Engineer: The target is the single-stranded DNA-binding protein of Tremblaya princeps: MSSSINKATIIGNLGIDPMHGTLDNGTAVANIRVATTERYRDRSTGELKEATEWHNVVLFGRLAEACRRMLRRGTCVYVEGRIRTRRWRGRDGAERYTTEIVGSVLRVLCGGRDRLGASEPHALAWVAEHGK

The starting design is a 65-residue minibinder: MDEKLIKAVEEFLKENGSPGLLSSDYGLFVDKDPKKTPEEKIEAAVEKFLKFNGDLFLEWLKKKQ

Predicted complex (target, then binder):
């Protein structure tokens, strides 16, 4: 029997406020998009450069509730979790894949704030006015 | 439901790095009621998305204008 390790650890900044939802059984879910930036020297030009990688992170339960309360665009977080690739099909029938981190540890390092609750009425009011 | 709204939500999810949330196996916004047509399921998924994320979506729409 062989063993394996599937772990991801990142520190980075949220690019957008967290998205929220619930599973059918009522479990809270949050999705965050975290940027990590690596600085390096380009060997061909000698210039300092930056490379930014975007990570999709999904969190459940108490961690998801913490995202709702504590995270905003720009918040710096420490995340541990496992890597998962989801297959999904668009309405056009095309098969697509999304790679994400399923988070198990989340810590706010800086820039966190309480979040006002999500507002269904504002979005629905827009639909009522523009969905004719 | 207006197809224009569905496409706007799909565009939002594509731009912000969370594609497939309307079709996810996690059930985040996916409606799994076997009595619903595919169209009804997409509409229910958009409603779920807006229930929790409407302010974020509206903010994004204002920037697109």
């Amino acid at each position: 029997m062989s063993s394996s390790i599937n772990k991801a650890t990142i520190i980075g900044n949220l690019g957008i406020d967290p998205m929220h939802g619930t599973l059918d059984n009522g479990t809270a879910v949050a999705n965050i998009r975290v940027a990590t930036t690596e600085r390096y020297r380009d060997r061909s030009t000698g210039e300092l450069k930056e490379a930014t990688e975007w990570h999709n992170v999904v969190l459940f339960g108490r961690l998801a509730e913490a995202c709702r309360r504590m995270l905003r665009r720009g918040t710096c977080v420490y995340v541990e979790g496992r890597i998962r690739t989801r297959r999904w099909r668009g309405r056009d029938g095309a098969e697509r894949y999304t790679t994400e981190i399923v988070g198990s540890v989340l810590r706010v390092l800086c820039g966190g704030r309480d979040r006002l609750g999500a507002s269904e009425p504002h979005a629905l009011a827009w639909v009522a006015e523009h969905g004719k | 439901m207006d197809e224009k709204l569905i496409k706007a939500v799909e565009e939002f999810l594509k731009e912000n790095g969370s594609p497939g949330l309307l079709s996810s196996d996690y059930g985040l916004f996916v409606d799994k009621d076997p009595k619903k047509t595919p169209e009804e399921k997409i509409e229910a998924a958009v409603e779920k998305f807006l229930k929790f994320n409407g302010d974020l979506f509206l903010e994004w729409l204002k920037k697109k204008q």

Where do they meet?

Analyst: The binder lays two helices and their connecting loop across the target's strands and nearby loops. Binder F12, L13, L21 and N53 gather around target M19, while binder F52 covers target H20, G21 and T22. The binder's loop reaches target R86 and W88, and its E3 and E10 form salt bridges with target R91. All the structures are predicted, and the binding outcomes are computed from them rather than measured.

Engineer: With that design as the incumbent, what do the binder replacements E10K and S23D do?

Analyst: Predicted binding is weaker, and the mutant has no reliable pose. E10K puts a positive charge where glutamate paired with target R91. S23D adds a charge to a small residue that rested on target W88 and hydrogen-bonded to the R89 backbone. Either could be responsible.

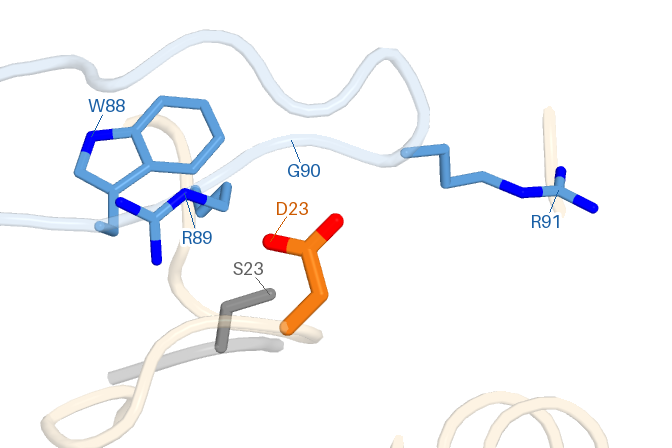
S23D near target W88, R89 and R91, with the old side chain gray, the new one orange and target residues blue. Here and below, any dashes link polar atoms that lie close in one sampled model; the text counts only contacts that most of the models share.

Engineer: What about F12Y with S23M?

Analyst: Predicted affinity falls, and the binder's placement is uncertain. Tyrosine adds a hydroxyl to a ring that lay against the nonpolar target I16 and M19. Methionine cannot reproduce serine's hydrogen bond to the target R89 backbone. The two effects can't be separated.

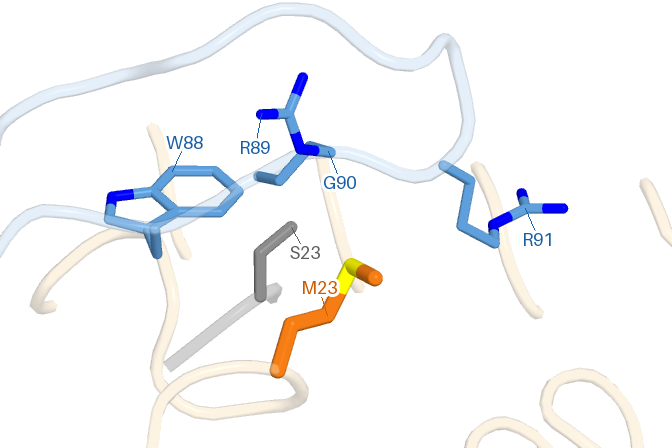
S23M beside target W88, R89, G90 and R91.

Engineer: How do E3A and L56Y fare?

Analyst: The calculation strongly disfavors them. Alanine gives up a salt bridge to target R91, and tyrosine may be too bulky where leucine met target I16 and D17. Without a dependable pose, that remains an inference.

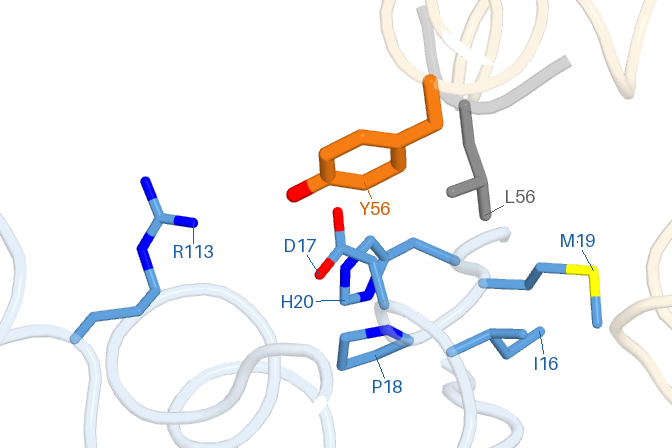
L56Y with target I16 through H20 and R113.

Engineer: And S18L with S24E?

Analyst: Predicted binding is stronger, so this mutant becomes the incumbent. Binder S18 only grazed target M19 and N31, whereas leucine sits against both and reaches target N56. Binder E24 has no lasting contact. Elsewhere, binder N16 gains target M19, and binder D25 gains target W88 and a backbone hydrogen bond to R86. Leucine plausibly fills space that serine left open, though neither replacement appears alone.

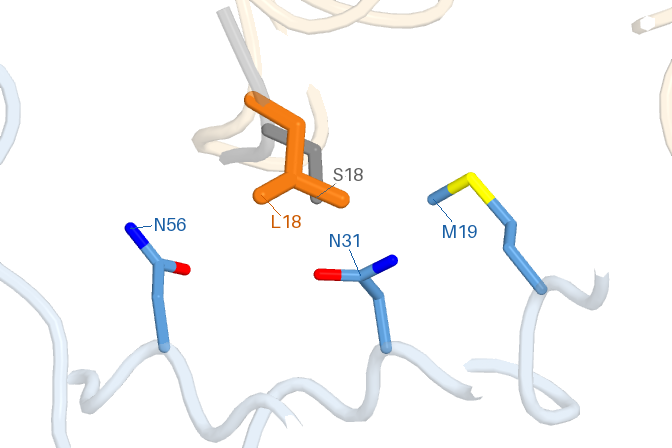
S18L among target M19, N31 and N56.

Engineer: What happens with L28E and K32Y?

Analyst: The mutant is much less likely to bind, by the model, and finds no convincing placement. Binder L28 leaned on target V29, while binder K32 merely brushed target D24. Putting a carboxylate into a hydrophobic contact is the likelier problem, but tyrosine may contribute.

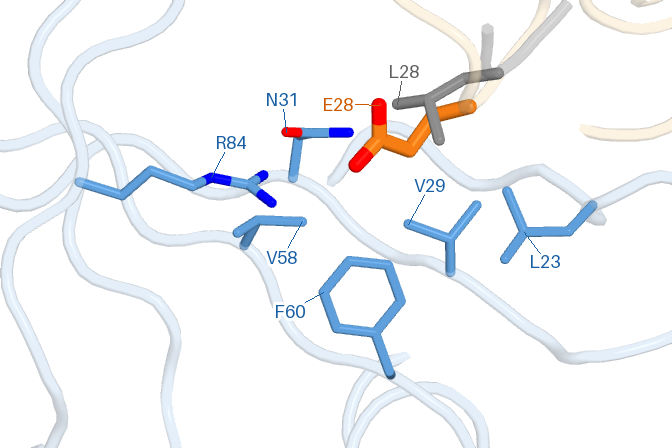
L28E with nearby target residues, including L23, V29 and F60.

Engineer: How about K32R and N53Q?

Analyst: Predicted affinity falls steeply, leaving no trustworthy pose. Arginine preserves the charge near target D24. Binder N53 lay on target M19 and hydrogen-bonded to the H20 backbone. Glutamine offers the same amide, but its extra carbon may carry that group out of position.

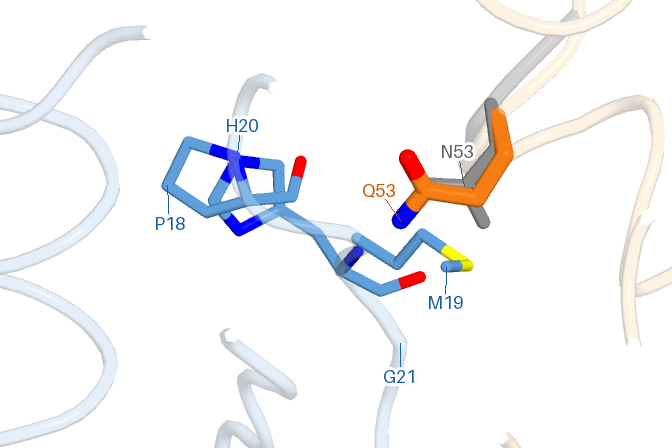
N53Q laid onto the earlier design's pose, beside target P18 through G21.

Engineer: What does E3D do?

Analyst: Predicted affinity rises, and the replacement is carried forward. Binder E3 had a salt bridge with target R91, while the shorter aspartate makes no consistent target contact. The contacts don't explain the gain, but that bridge appears dispensable, which casts more suspicion on L56Y in the earlier pair.

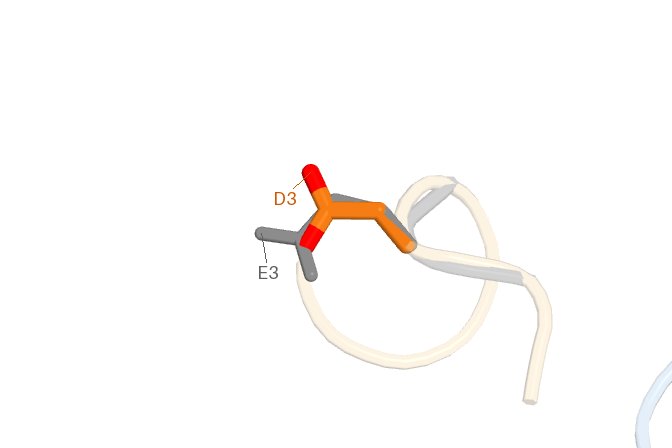
E3D with the old binder laid onto the new pose and no target residue close enough to draw.

Engineer: And E10Q with N53S?

Analyst: That pair is computed to be highly unfavorable, with the pose unresolved. Glutamine removes the charge that paired with target R91. Serine may be too short to replace asparagine against target M19 and the H20 backbone, so separate parts of the interface are at risk together.

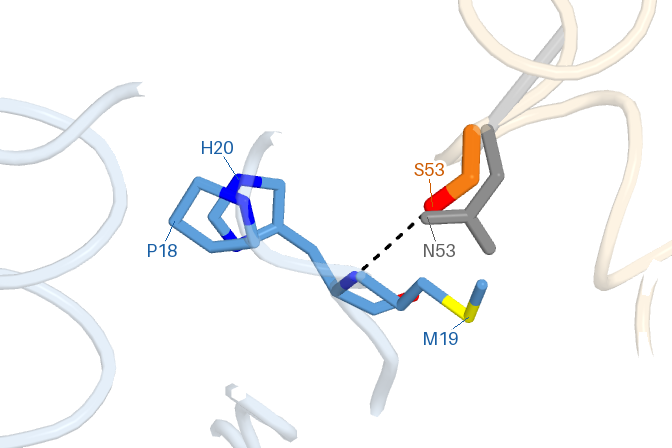
N53S next to target P18, M19 and H20.

Engineer: What comes of E47I and N53H?

Analyst: Predicted binding is much weaker, and no clear binding mode emerges. Binder E47 had no regular target partner, so suspicion falls mainly on N53H. Histidine can form hydrogen bonds, but its ring may not present them to the target H20 backbone as asparagine does.

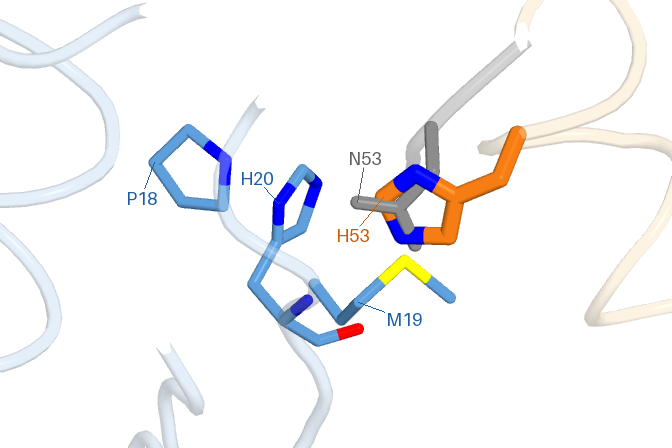
N53H alongside target P18, M19 and H20.

Engineer: How do L56V and L61F compare with the incumbent?

Analyst: They are heavily disfavored by the calculation. Valine still touches target I16 and D17, and binder position 61 stays off the interface. Binder E10 and L22 gain packing against target R91, but binder L13 loses target M19, and binder D25 loses target W88 and its bond to the R89 backbone. The cost may lie in these distant changes.

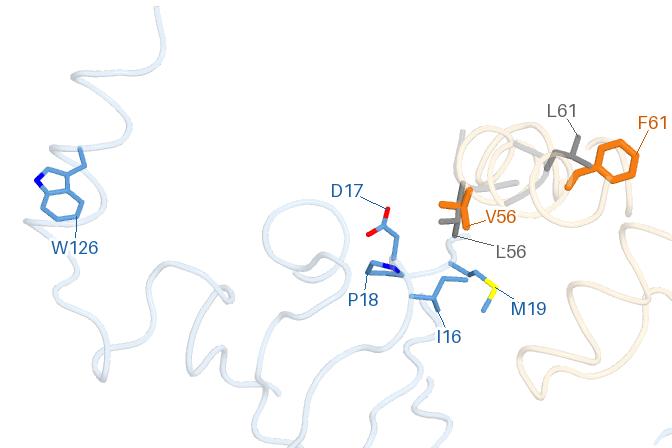
L56V and L61F with target I16 through M19 and W126.

Engineer: What about N16I with F29M?

Analyst: Predicted affinity drops sharply. The new isoleucine keeps a backbone hydrogen bond to target R33 but trades target M19 for target I16. Methionine loses the contact that phenylalanine made with target G21. The pose shifts: binder L21 gains target M19 and N31, while binder F12, L13 and D25 lose contacts. Either replacement could drive that rearrangement.

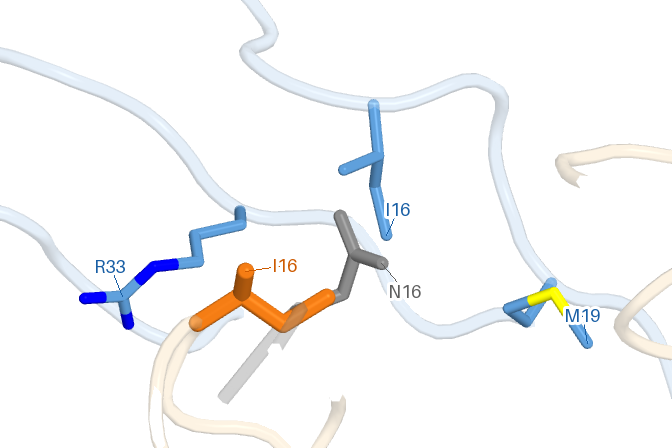
Binder N16I near target I16, M19 and R33.

Engineer: And L50V with N53F?

Analyst: By the model, binding is far less likely, and the placement is unreliable. Binder L50 made no sustained target contact. Phenylalanine at 53 is large and has no side-chain group to bond with the target H20 backbone, which again suggests a need for asparagine's size and polarity.

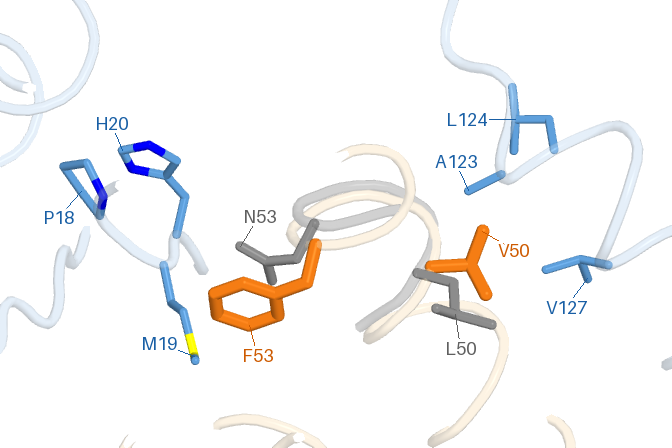
N53F and L50V laid onto the earlier design's pose, with target P18 through H20, A123, L124 and V127.

Engineer: What do L13A and F52D do?

Analyst: They make predicted binding much weaker, with no settled pose. Alanine shortens a side chain that reached target M19. Aspartate substitutes a small charged group for the ring spread over target H20, G21 and T22. Both plausibly remove useful packing.

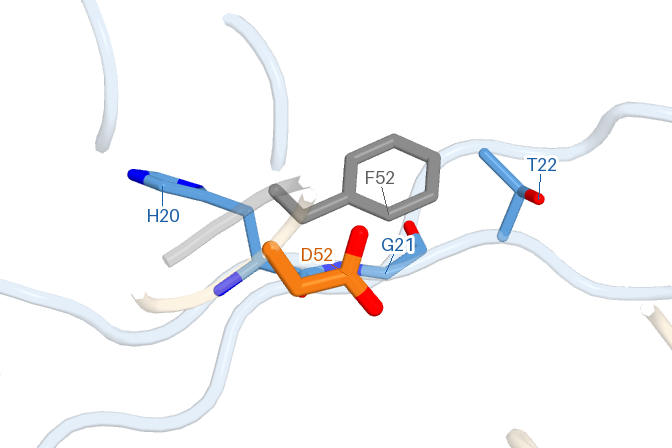
F52D laid onto the earlier design's pose, by target H20, G21 and T22.

Engineer: How does D25K fare?

Analyst: It is computed to be very unfavorable. Aspartate touched target W88 and made hydrogen bonds involving backbone atoms with target R86 and R89. Lysine keeps W88 but loses those bonds and lies against the positive target R87. Binder Y26 also loses target W88, and binder K32 its salt bridge to target D24, although binder I6 and K48 gain contacts. Lost bonding and charge repulsion probably explain this single replacement's cost.

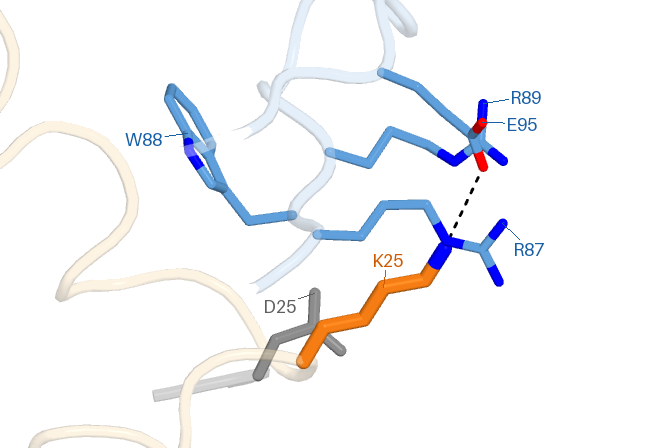
D25K among target R87, W88, R89 and E95.

Engineer: What about L18N and D55H?

Analyst: The calculation disfavors them by a wide margin. Asparagine leaves leucine's place against target M19, N31 and N56 and hydrogen-bonds to target T98. Binder position 55 has no stable contact either way. Binder Y26 gains hydrogen bonds, but binder G17 loses its own to target N56, and binder N16 and F29 lose packing. The new polar contacts apparently don't compensate.

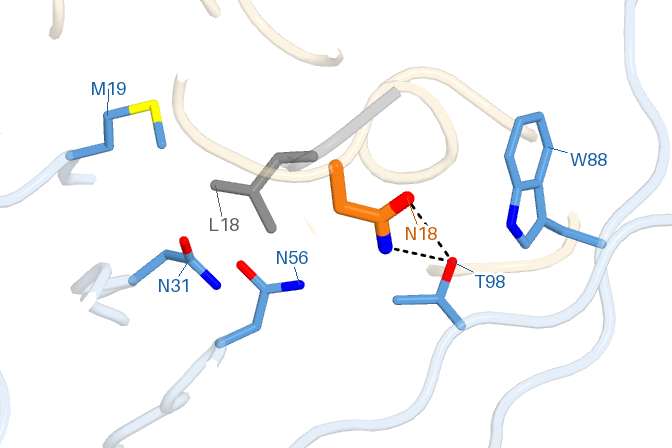
L18N with target M19, N31, N56, W88 and T98.

Engineer: And F12L with I42R?

Analyst: The calculation favors this mutant, which becomes the incumbent. Leucine keeps target M19 but releases target I16. Arginine touches target R91 as isoleucine did, despite their like charges. Binder L28 gains target L23, and binder L56 gains target M19 as binder L18 loses it. Redistributed packing may outweigh the repulsion, but neither replacement can take sole credit.

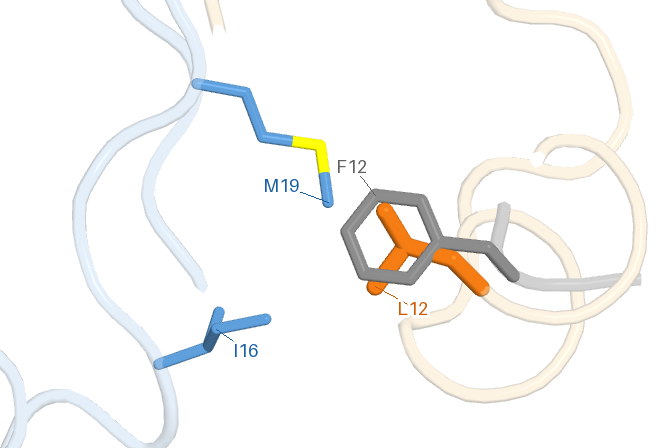
F12L beside target I16 and M19.

Engineer: What happens with E10W and F49M?

Analyst: Predicted affinity falls a long way, and the model cannot place the binder with confidence. Tryptophan cannot keep the salt bridge to target R91, and methionine replaces a rigid ring against target M19 with a flexible chain. Either loss could matter.

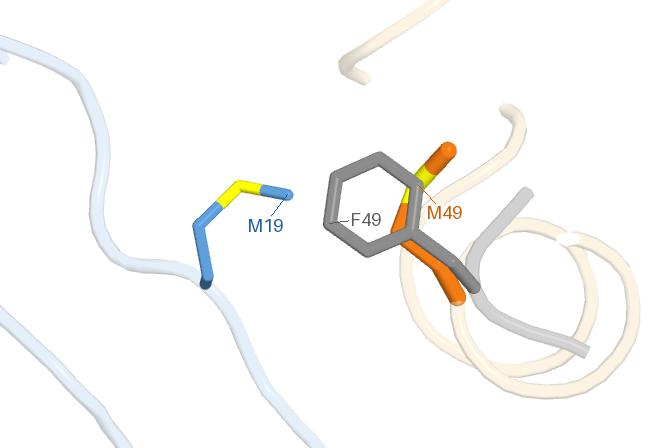
F49M next to target M19.

Engineer: How about R42K and F49H?

Analyst: Predicted binding is far weaker, again without a credible pose. Lysine retains the positive charge near target R91, while histidine brings a smaller, more polar ring to target M19. Both mutants that alter binder F49 suggest its hydrophobic ring matters, though neither isolates it.

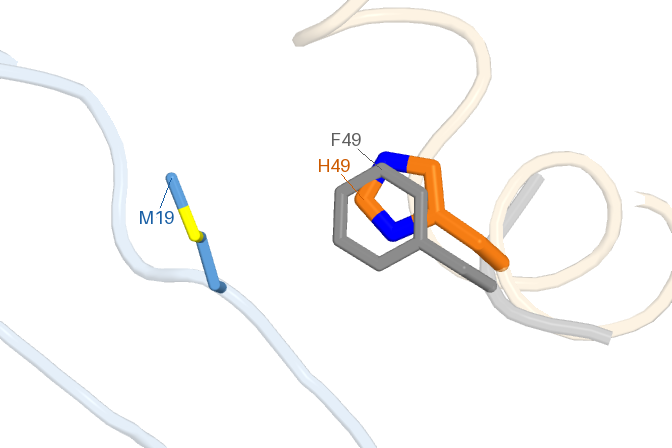
F49H laid onto the earlier design's pose, near target M19.

Engineer: Which design is best overall?

Analyst: The one carrying E3D, F12L, S18L, S24E and I42R. Its predicted binding is far stronger than the starting design's, and its interface is modelled with confidence. Its sequence is: MDDKLIKAVEELLKENGLPGLLSEDYGLFVDKDPKKTPEEKREAAVEKFLKFNGDLFLEWLKKKQ

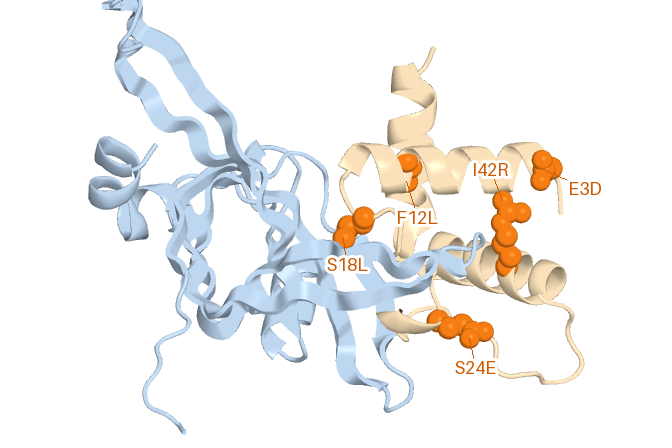
The whole final complex, with the target pale blue, the binder pale orange and side chains that differ from the start as orange spheres.

Engineer: So what does this target want from a binder?

Analyst: The predictions favor a hydrophobic cluster around target M19, supplied by binder L12, L13, F49 and L56. Beside it, they favor the ring of binder F52 over target H20 to T22, leucine at binder 28 against target L23 and V29, and leucine at binder 18 against target N31.

They also favor well-placed polar groups. Binder N53 bonds to the target H20 backbone, and every mutant replacing it is strongly disfavored, whether with glutamine, serine, histidine or phenylalanine. Binder D25 holds the loop along target R86 to R89, with the small binder S23 resting on target W88. Binder E10 supplies a negative partner for target R91, whereas position 3 needs no such bridge.

The calculations argue against lysine at binder 25, charged or polar replacements at the hydrophobic contacts of 18, 28, 49 and 52, and resizing L56. Apart from E3D and D25K, all the replacements come in pairs, so most of these predicted preferences are inferences.